Student: The target is a DM13 domain-containing protein from Hyphomicrobiales.

Target sequence: MDEEIVGRGSFVGASGHTMSGGFMIRQGSKEALLEVSSNFFFDGAPAPWWAFGRKDEFDRDTLFAKLEHETGAQRATIPASIRIADFDTVILWCRAADVLLGTGAIERV

Starting binder: NPSDMTEEEREEYMREVYELISEWIERMQRRQRAAAAAGQRRRARRGVLSMREIRALVYGWLRAVERRLPRSLWERLRRRLERALQ

Co-folded model of the target and the binder:
């Protein structure tokens, strides 16, 4: 009831990776939720983690959750310490190699 | 960057990178074998990479970590990963 969609978008791969599918961001009273749609696909990488950025610039301080599944619907809690309004992009980051895996531009709603 | 890590920290980083990438390689190879065992009816599955694609990704990651390792450690990592790709 107090949760609202504040952003949405679609993923694209980077650094030779394939990544696709939709997402939504729901803002709760404290924490928010990254909702990845059932059409999600990612071709895999070691230690993939969710984060935020501006355009393609990853913000390391925003690493917040490991990717749980390479395909399909899934959710990740966005901690309250991350001010989502400060960013325009959802990032998938490879913590093993320090490589950008994919991005999702955030369309505000 | 190299100036921020001790030699011991660099070796641990190299070991962690090797473990993560080699586990990923094994998982991808298992997917290839499973797809082959299922036959041609379901070839070109989502998330089943060719060995060429697997190698391309691994070498991309090797290039990405090169700036974080001295050449001798990077060469050791590269050789170990090349063996895992056999």

Tutor: Every structure and binding call here comes from prediction, not measurement.

Student: What does W to L at position 61 of the binder do?

Tutor: It is predicted to weaken binding. From the binder's second helix, W61 lies against the target's H17, A45, P46 and A97. Leucine keeps P46 and A97 but loses H17 and A45, so the smaller side chain probably leaves this patch underfilled in the starting design. That design remains the parent, the one each new candidate is built on and compared with.

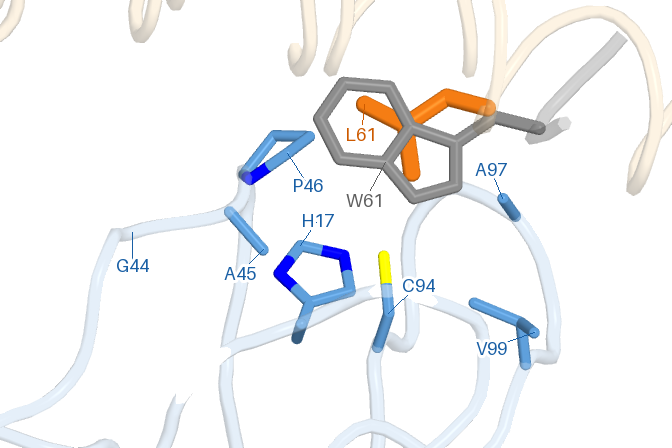
W to L at position 61, with the old side chain gray, the new one orange, and target residues including H17, A45, P46 and A97 blue. The close-ups each come from a single predicted structure, whose polar contacts are dashed; the description keeps to bonds found in a majority of the models.

Student: What about W to V at position 24 together with R to Q at position 27?

Tutor: The pair is predicted to weaken binding sharply and is dropped. In the parent's first helix, W24 covers the target loop at G44, A45 and P46, while R27 forms a salt bridge with the target's E70. The candidate has no reliable docked position. Losing either the broad ring or the charge could matter, and this result cannot separate them.

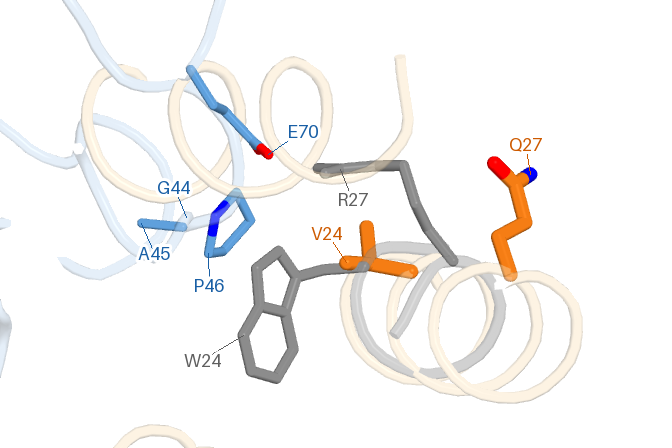
W to V at position 24 and R to Q at position 27, laid onto the parent's pose near target G44, A45, P46 and E70.

Student: How does A to V at position 44 fare?

Tutor: Predicted binding is essentially unchanged, so alanine stays. This position is in a binder loop, and neither side chain makes lasting contact with the target. The extra nonpolar bulk apparently has nothing to rest against.

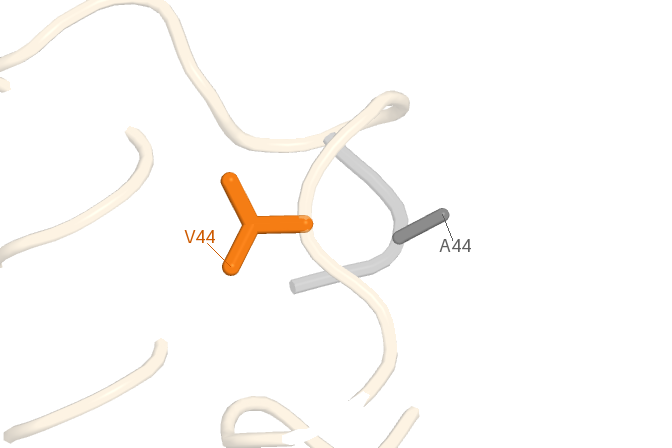
A to V at binder position 44, with no target residue close enough to be drawn.

Student: And L to M at position 57?

Tutor: This mutation is predicted to weaken binding, and the parent stands. Methionine in the second helix still meets the target's H17, as leucine does. However, binder W24 loses the target's G44, and binder W61 loses H17. The longer, more flexible chain may unsettle how the rest of the interface sits.

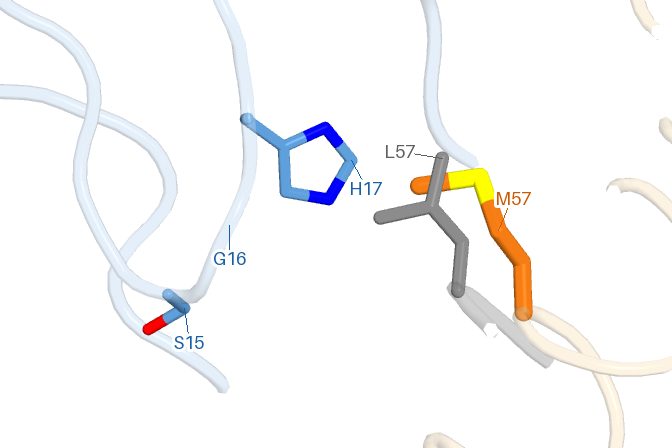
L to M at position 57, beside target S15, G16 and H17.

Student: What happens with V to E at position 65?

Tutor: It is predicted to weaken binding severely, so valine is retained. V65, in the second helix, rests on the target's A97, whereas the glutamate candidate cannot be placed with confidence. A negative charge probably suits neither that small nonpolar partner nor the target's acidic D98 next door.

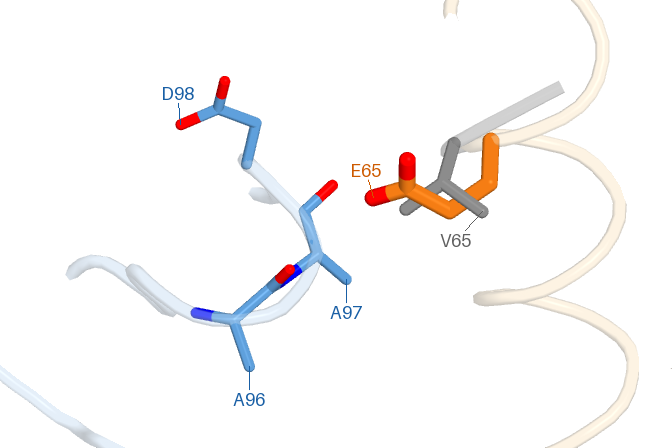
V to E at position 65, laid onto the parent's pose near target A96, A97 and D98.

Student: Next is A to I at position 64.

Tutor: That is predicted to weaken binding and is not kept. A64, also in the second helix, only grazes the target's A97 and V99. Isoleucine settles against V99, and binder R68 gains hydrogen bonds to the target backbone at A97 and D98. These contacts do not explain the result, a reminder that added contacts need not mean a better design.

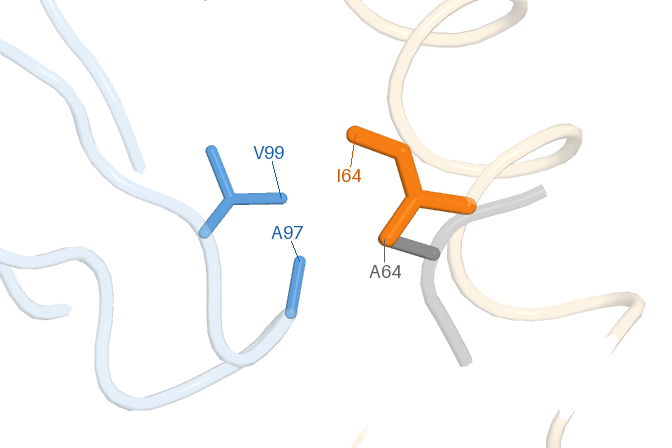
A to I at position 64, beside target A97 and V99.

Student: What does L to N at position 57 give?

Tutor: It too is predicted to weaken binding, so leucine stays. The shorter, polar asparagine no longer holds steady contact with the target's H17. Taken with the methionine result, this suggests that the site favors both the nonpolar surface and the particular shape of leucine.

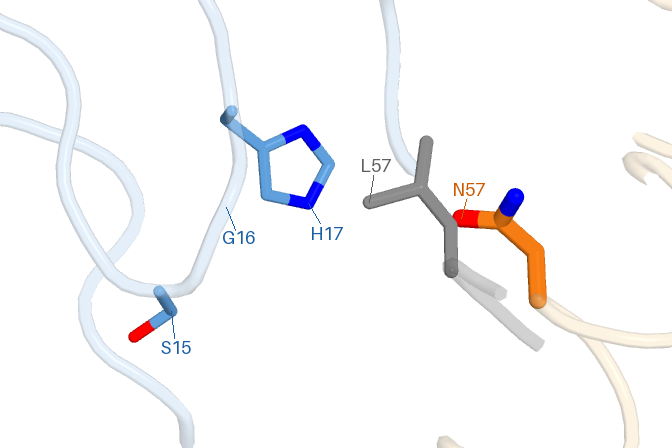
L to N at position 57, near target S15, G16 and H17.

Student: How about R to K at position 31?

Tutor: Binding is predicted to stay about the same, and the parent is unchanged. R31 reaches from the first helix to form a salt bridge with the target's E70. Lysine carries the same positive charge and makes the same pairing.

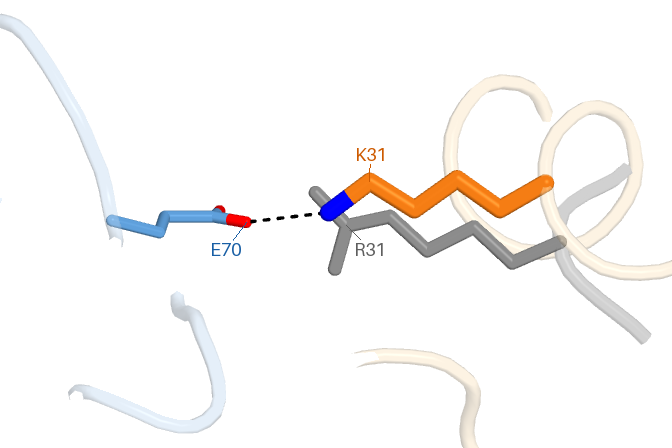
R to K at position 31, beside target E70.

Student: And R to N at position 31?

Tutor: Again there is no real change in predicted binding, and the mutation is set aside. Neutral asparagine gives up the salt bridge with the target's E70 and finds no other steady partner. That bridge therefore seems dispensable, perhaps because binder R27 also pairs with E70.

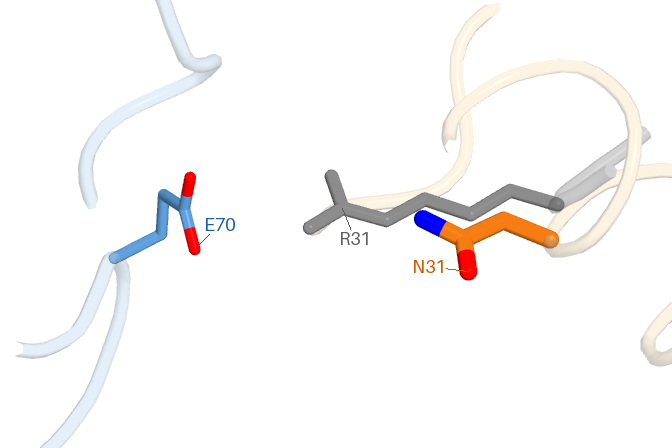
R to N at position 31, near target E70.

Student: What if R to K at position 27 is combined with R to L at position 31?

Tutor: Predicted binding holds roughly level, so neither is adopted. K27 maintains the salt bridge with the target's E70, while L31 makes no lasting contact. This fits the idea that a positive charge at position 27 is enough for E70, though it does not show that the charge is required.

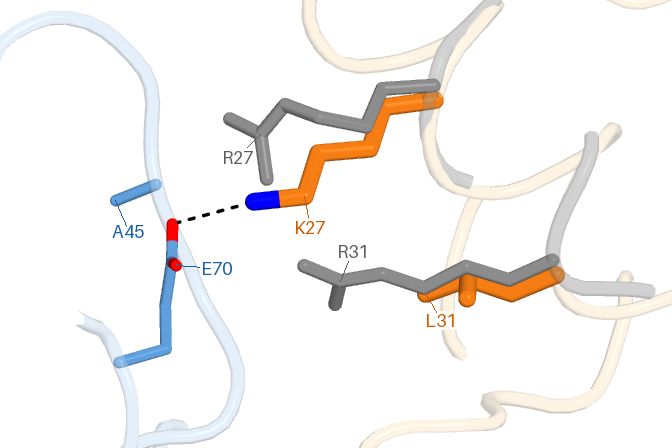
R to K at position 27 and R to L at position 31, near target A45 and E70.

Student: What does R to I at position 68 do?

Tutor: It is predicted to strengthen binding, and this candidate becomes the parent. R68, in the second helix, forms a salt bridge with the target's D98 but also lies near the target's positively charged R60. Neutral isoleucine just brushes D98, removing both the attraction and the repulsion. A plausible reading is that the repulsion costs more than the salt bridge provides.

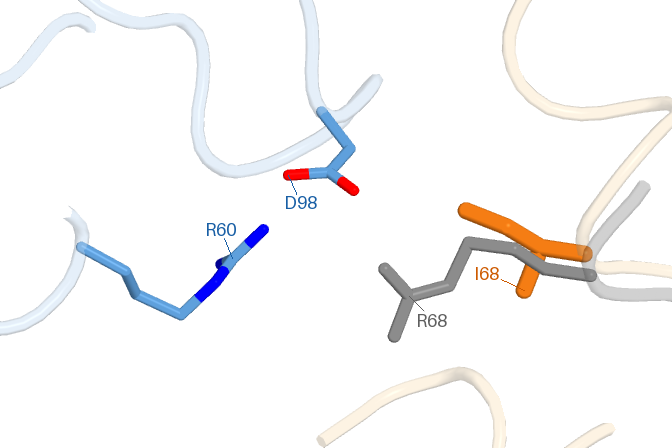
R to I at position 68, near target R60 and D98.

Student: On this parent, how does W to L at position 61 fare?

Tutor: Here it is predicted to weaken binding greatly, so tryptophan remains. In this parent, W61 hydrogen-bonds to the target's H17 as well as lying against H17, A45, P46 and A97. Leucine cannot make that bond and retains only P46. The wider loss of contact may explain why the penalty is larger than before.

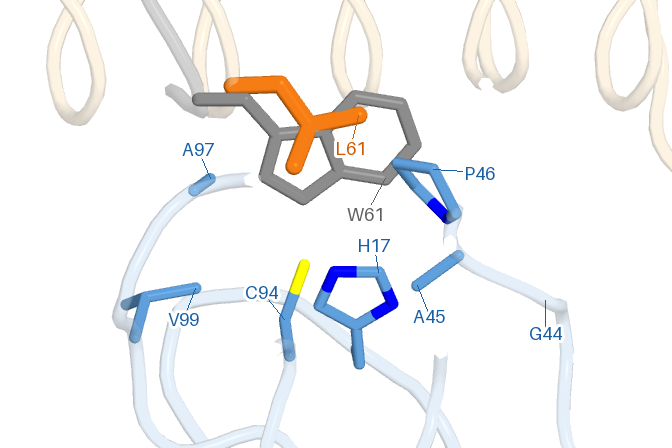
W to L at position 61, among target residues including H17, A45, P46 and A97.

Student: What about W to F at position 24?

Tutor: This one is predicted to strengthen binding and joins I68 in the new parent. Both rings lie on the target's G44 and A45, so the contacts alone do not account for the gain. Glycine and alanine leave the backbone accessible to a flat ring, and the more compact phenylalanine may simply fit it better.

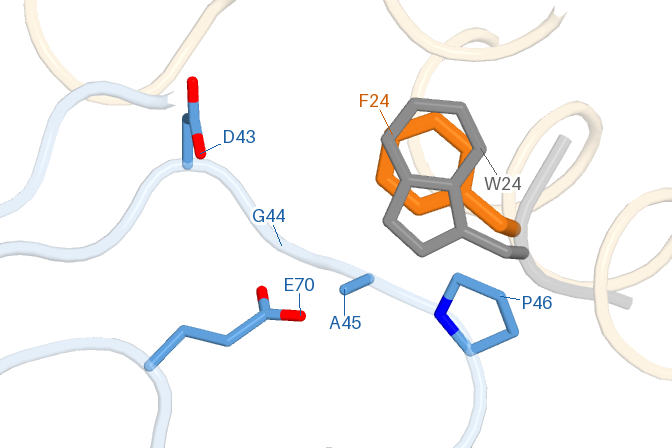
W to F at position 24, near target D43, G44, A45, P46 and E70.

Student: The next candidate has I to F at position 21 and W to L at position 61.

Tutor: Together they are predicted to strengthen binding, and both pass into the parent. In the first helix, I21 contacts the target's P46, while F21 spans P46 and A96. L61 lacks tryptophan's hydrogen bond to H17 but now reaches H17, A45, P46 and A97. Elsewhere, binder L20 gains the target's A47, F24 gains P46, and L57 gains D43.

A larger residue at 21 and a smaller one at 61 may let the helices sit more snugly around P46, which would fit leucine's poorer showing alongside I21. But F21 is not tested alone, and position 24 has also changed since those candidates, so neither mutation can take the credit.

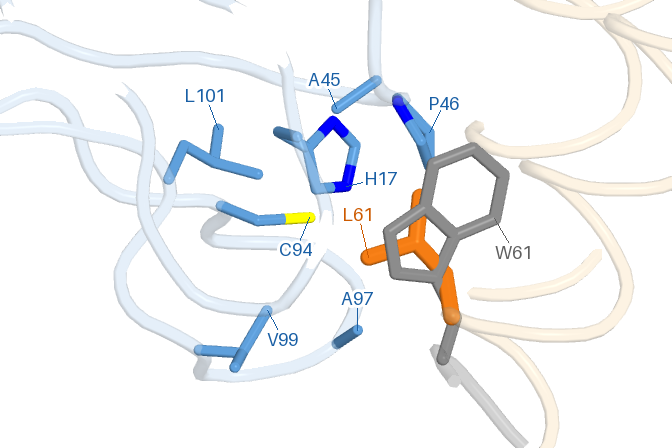
W to L at position 61, among target residues including H17, A45, P46, A97 and V99.

Student: What comes of L to M at position 20?

Tutor: It leaves predicted binding much as it is, and the parent keeps leucine. From the first helix, either side chain contacts the target's A47 and A96. These small partners seem to accept a branched or an unbranched chain equally well.

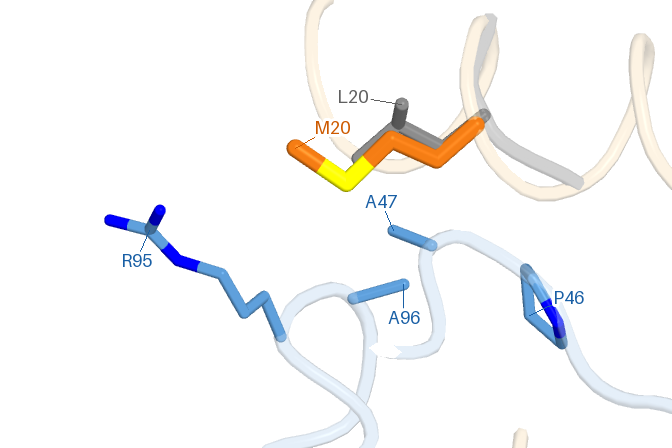
L to M at position 20, beside target P46, A47, R95 and A96.

Student: And F to L at position 24?

Tutor: The mutation is predicted to weaken binding drastically and is discarded. F24 covers the target's G44, A45 and P46, but with leucine no dependable arrangement of the complex emerges. Since leucine is also hydrophobic, the likely requirement is a flat aromatic face. That agrees with tryptophan being tolerated and with the loss in the candidate carrying V24.

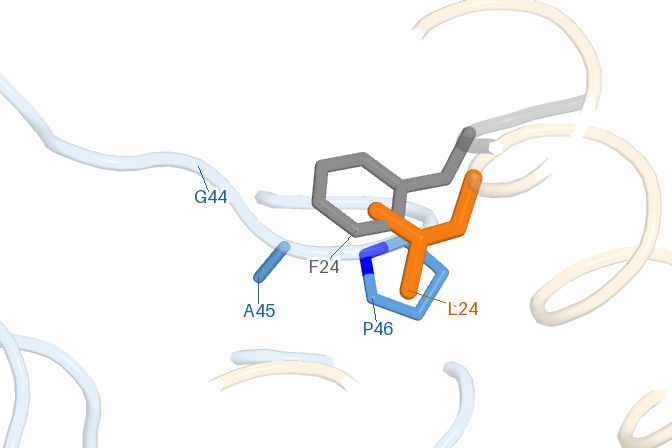
F to L at position 24, laid onto the parent's pose near target G44, A45 and P46.

Student: What does L to D at position 20 do?

Tutor: Predicted binding is about the same, so the parent stands. Aspartate still contacts the target's A47 and A96, and binder L61 picks up the target's V99. Tolerance of both methionine and a charged residue suggests that position 20 contributes little, or is exposed enough for the charge to stay in water.

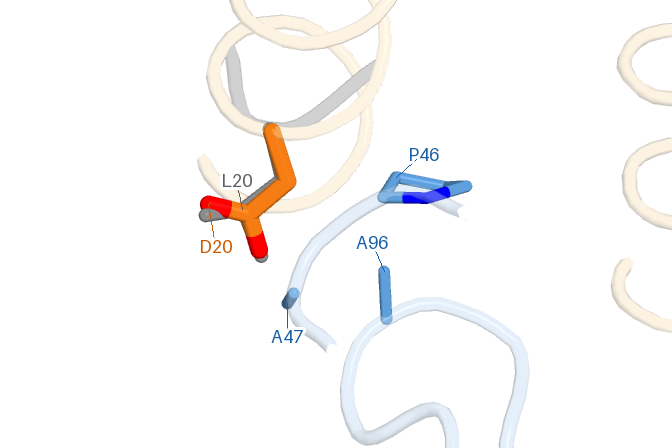
L to D at position 20, beside target P46, A47 and A96.

Student: Which design comes out best overall?

Tutor: The one carrying I to F at position 21, W to F at position 24, W to L at position 61 and R to I at position 68. It is predicted to bind far more strongly than the starting design, with a confidently modelled interface.

Final sequence: NPSDMTEEEREEYMREVYELFSEFIERMQRRQRAAAAAGQRRRARRGVLSMREIRALVYGLLRAVERILPRSLWERLRRRLERALQ

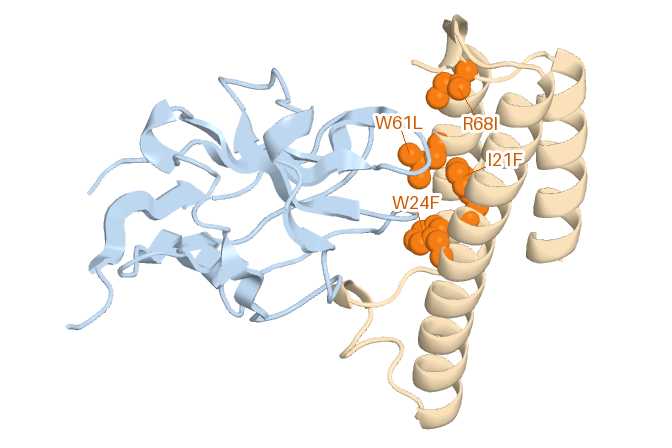
The whole final complex, with the target pale blue, the binder pale orange, and side chains that differ from the start as orange spheres.

Student: So what does this target want from a binder?

Tutor: The predictions favor a close, largely nonpolar fit over the target's G44, A45 and P46, extending to H17, A96 and A97. On the binder's first helix, that means an aromatic ring at position 24, with phenylalanine the best of those tried, and F21 against P46 and A96. On the second, it means L57 against H17, V65 against A97, and L61 between them. Leucine at 61 is favored only in the company of F21 and F24; in the earlier designs tryptophan does better.

Around that core, arginine or lysine at position 27 pairs with the target's E70, and neutral isoleucine is preferred to arginine at 68, near the target's R60. Binder positions 20, 31 and 44 tolerate the substitutions tried. The predictions argue against an aliphatic side chain at 24, methionine or asparagine at 57, the bulk of isoleucine at 64, and a negative charge at 65.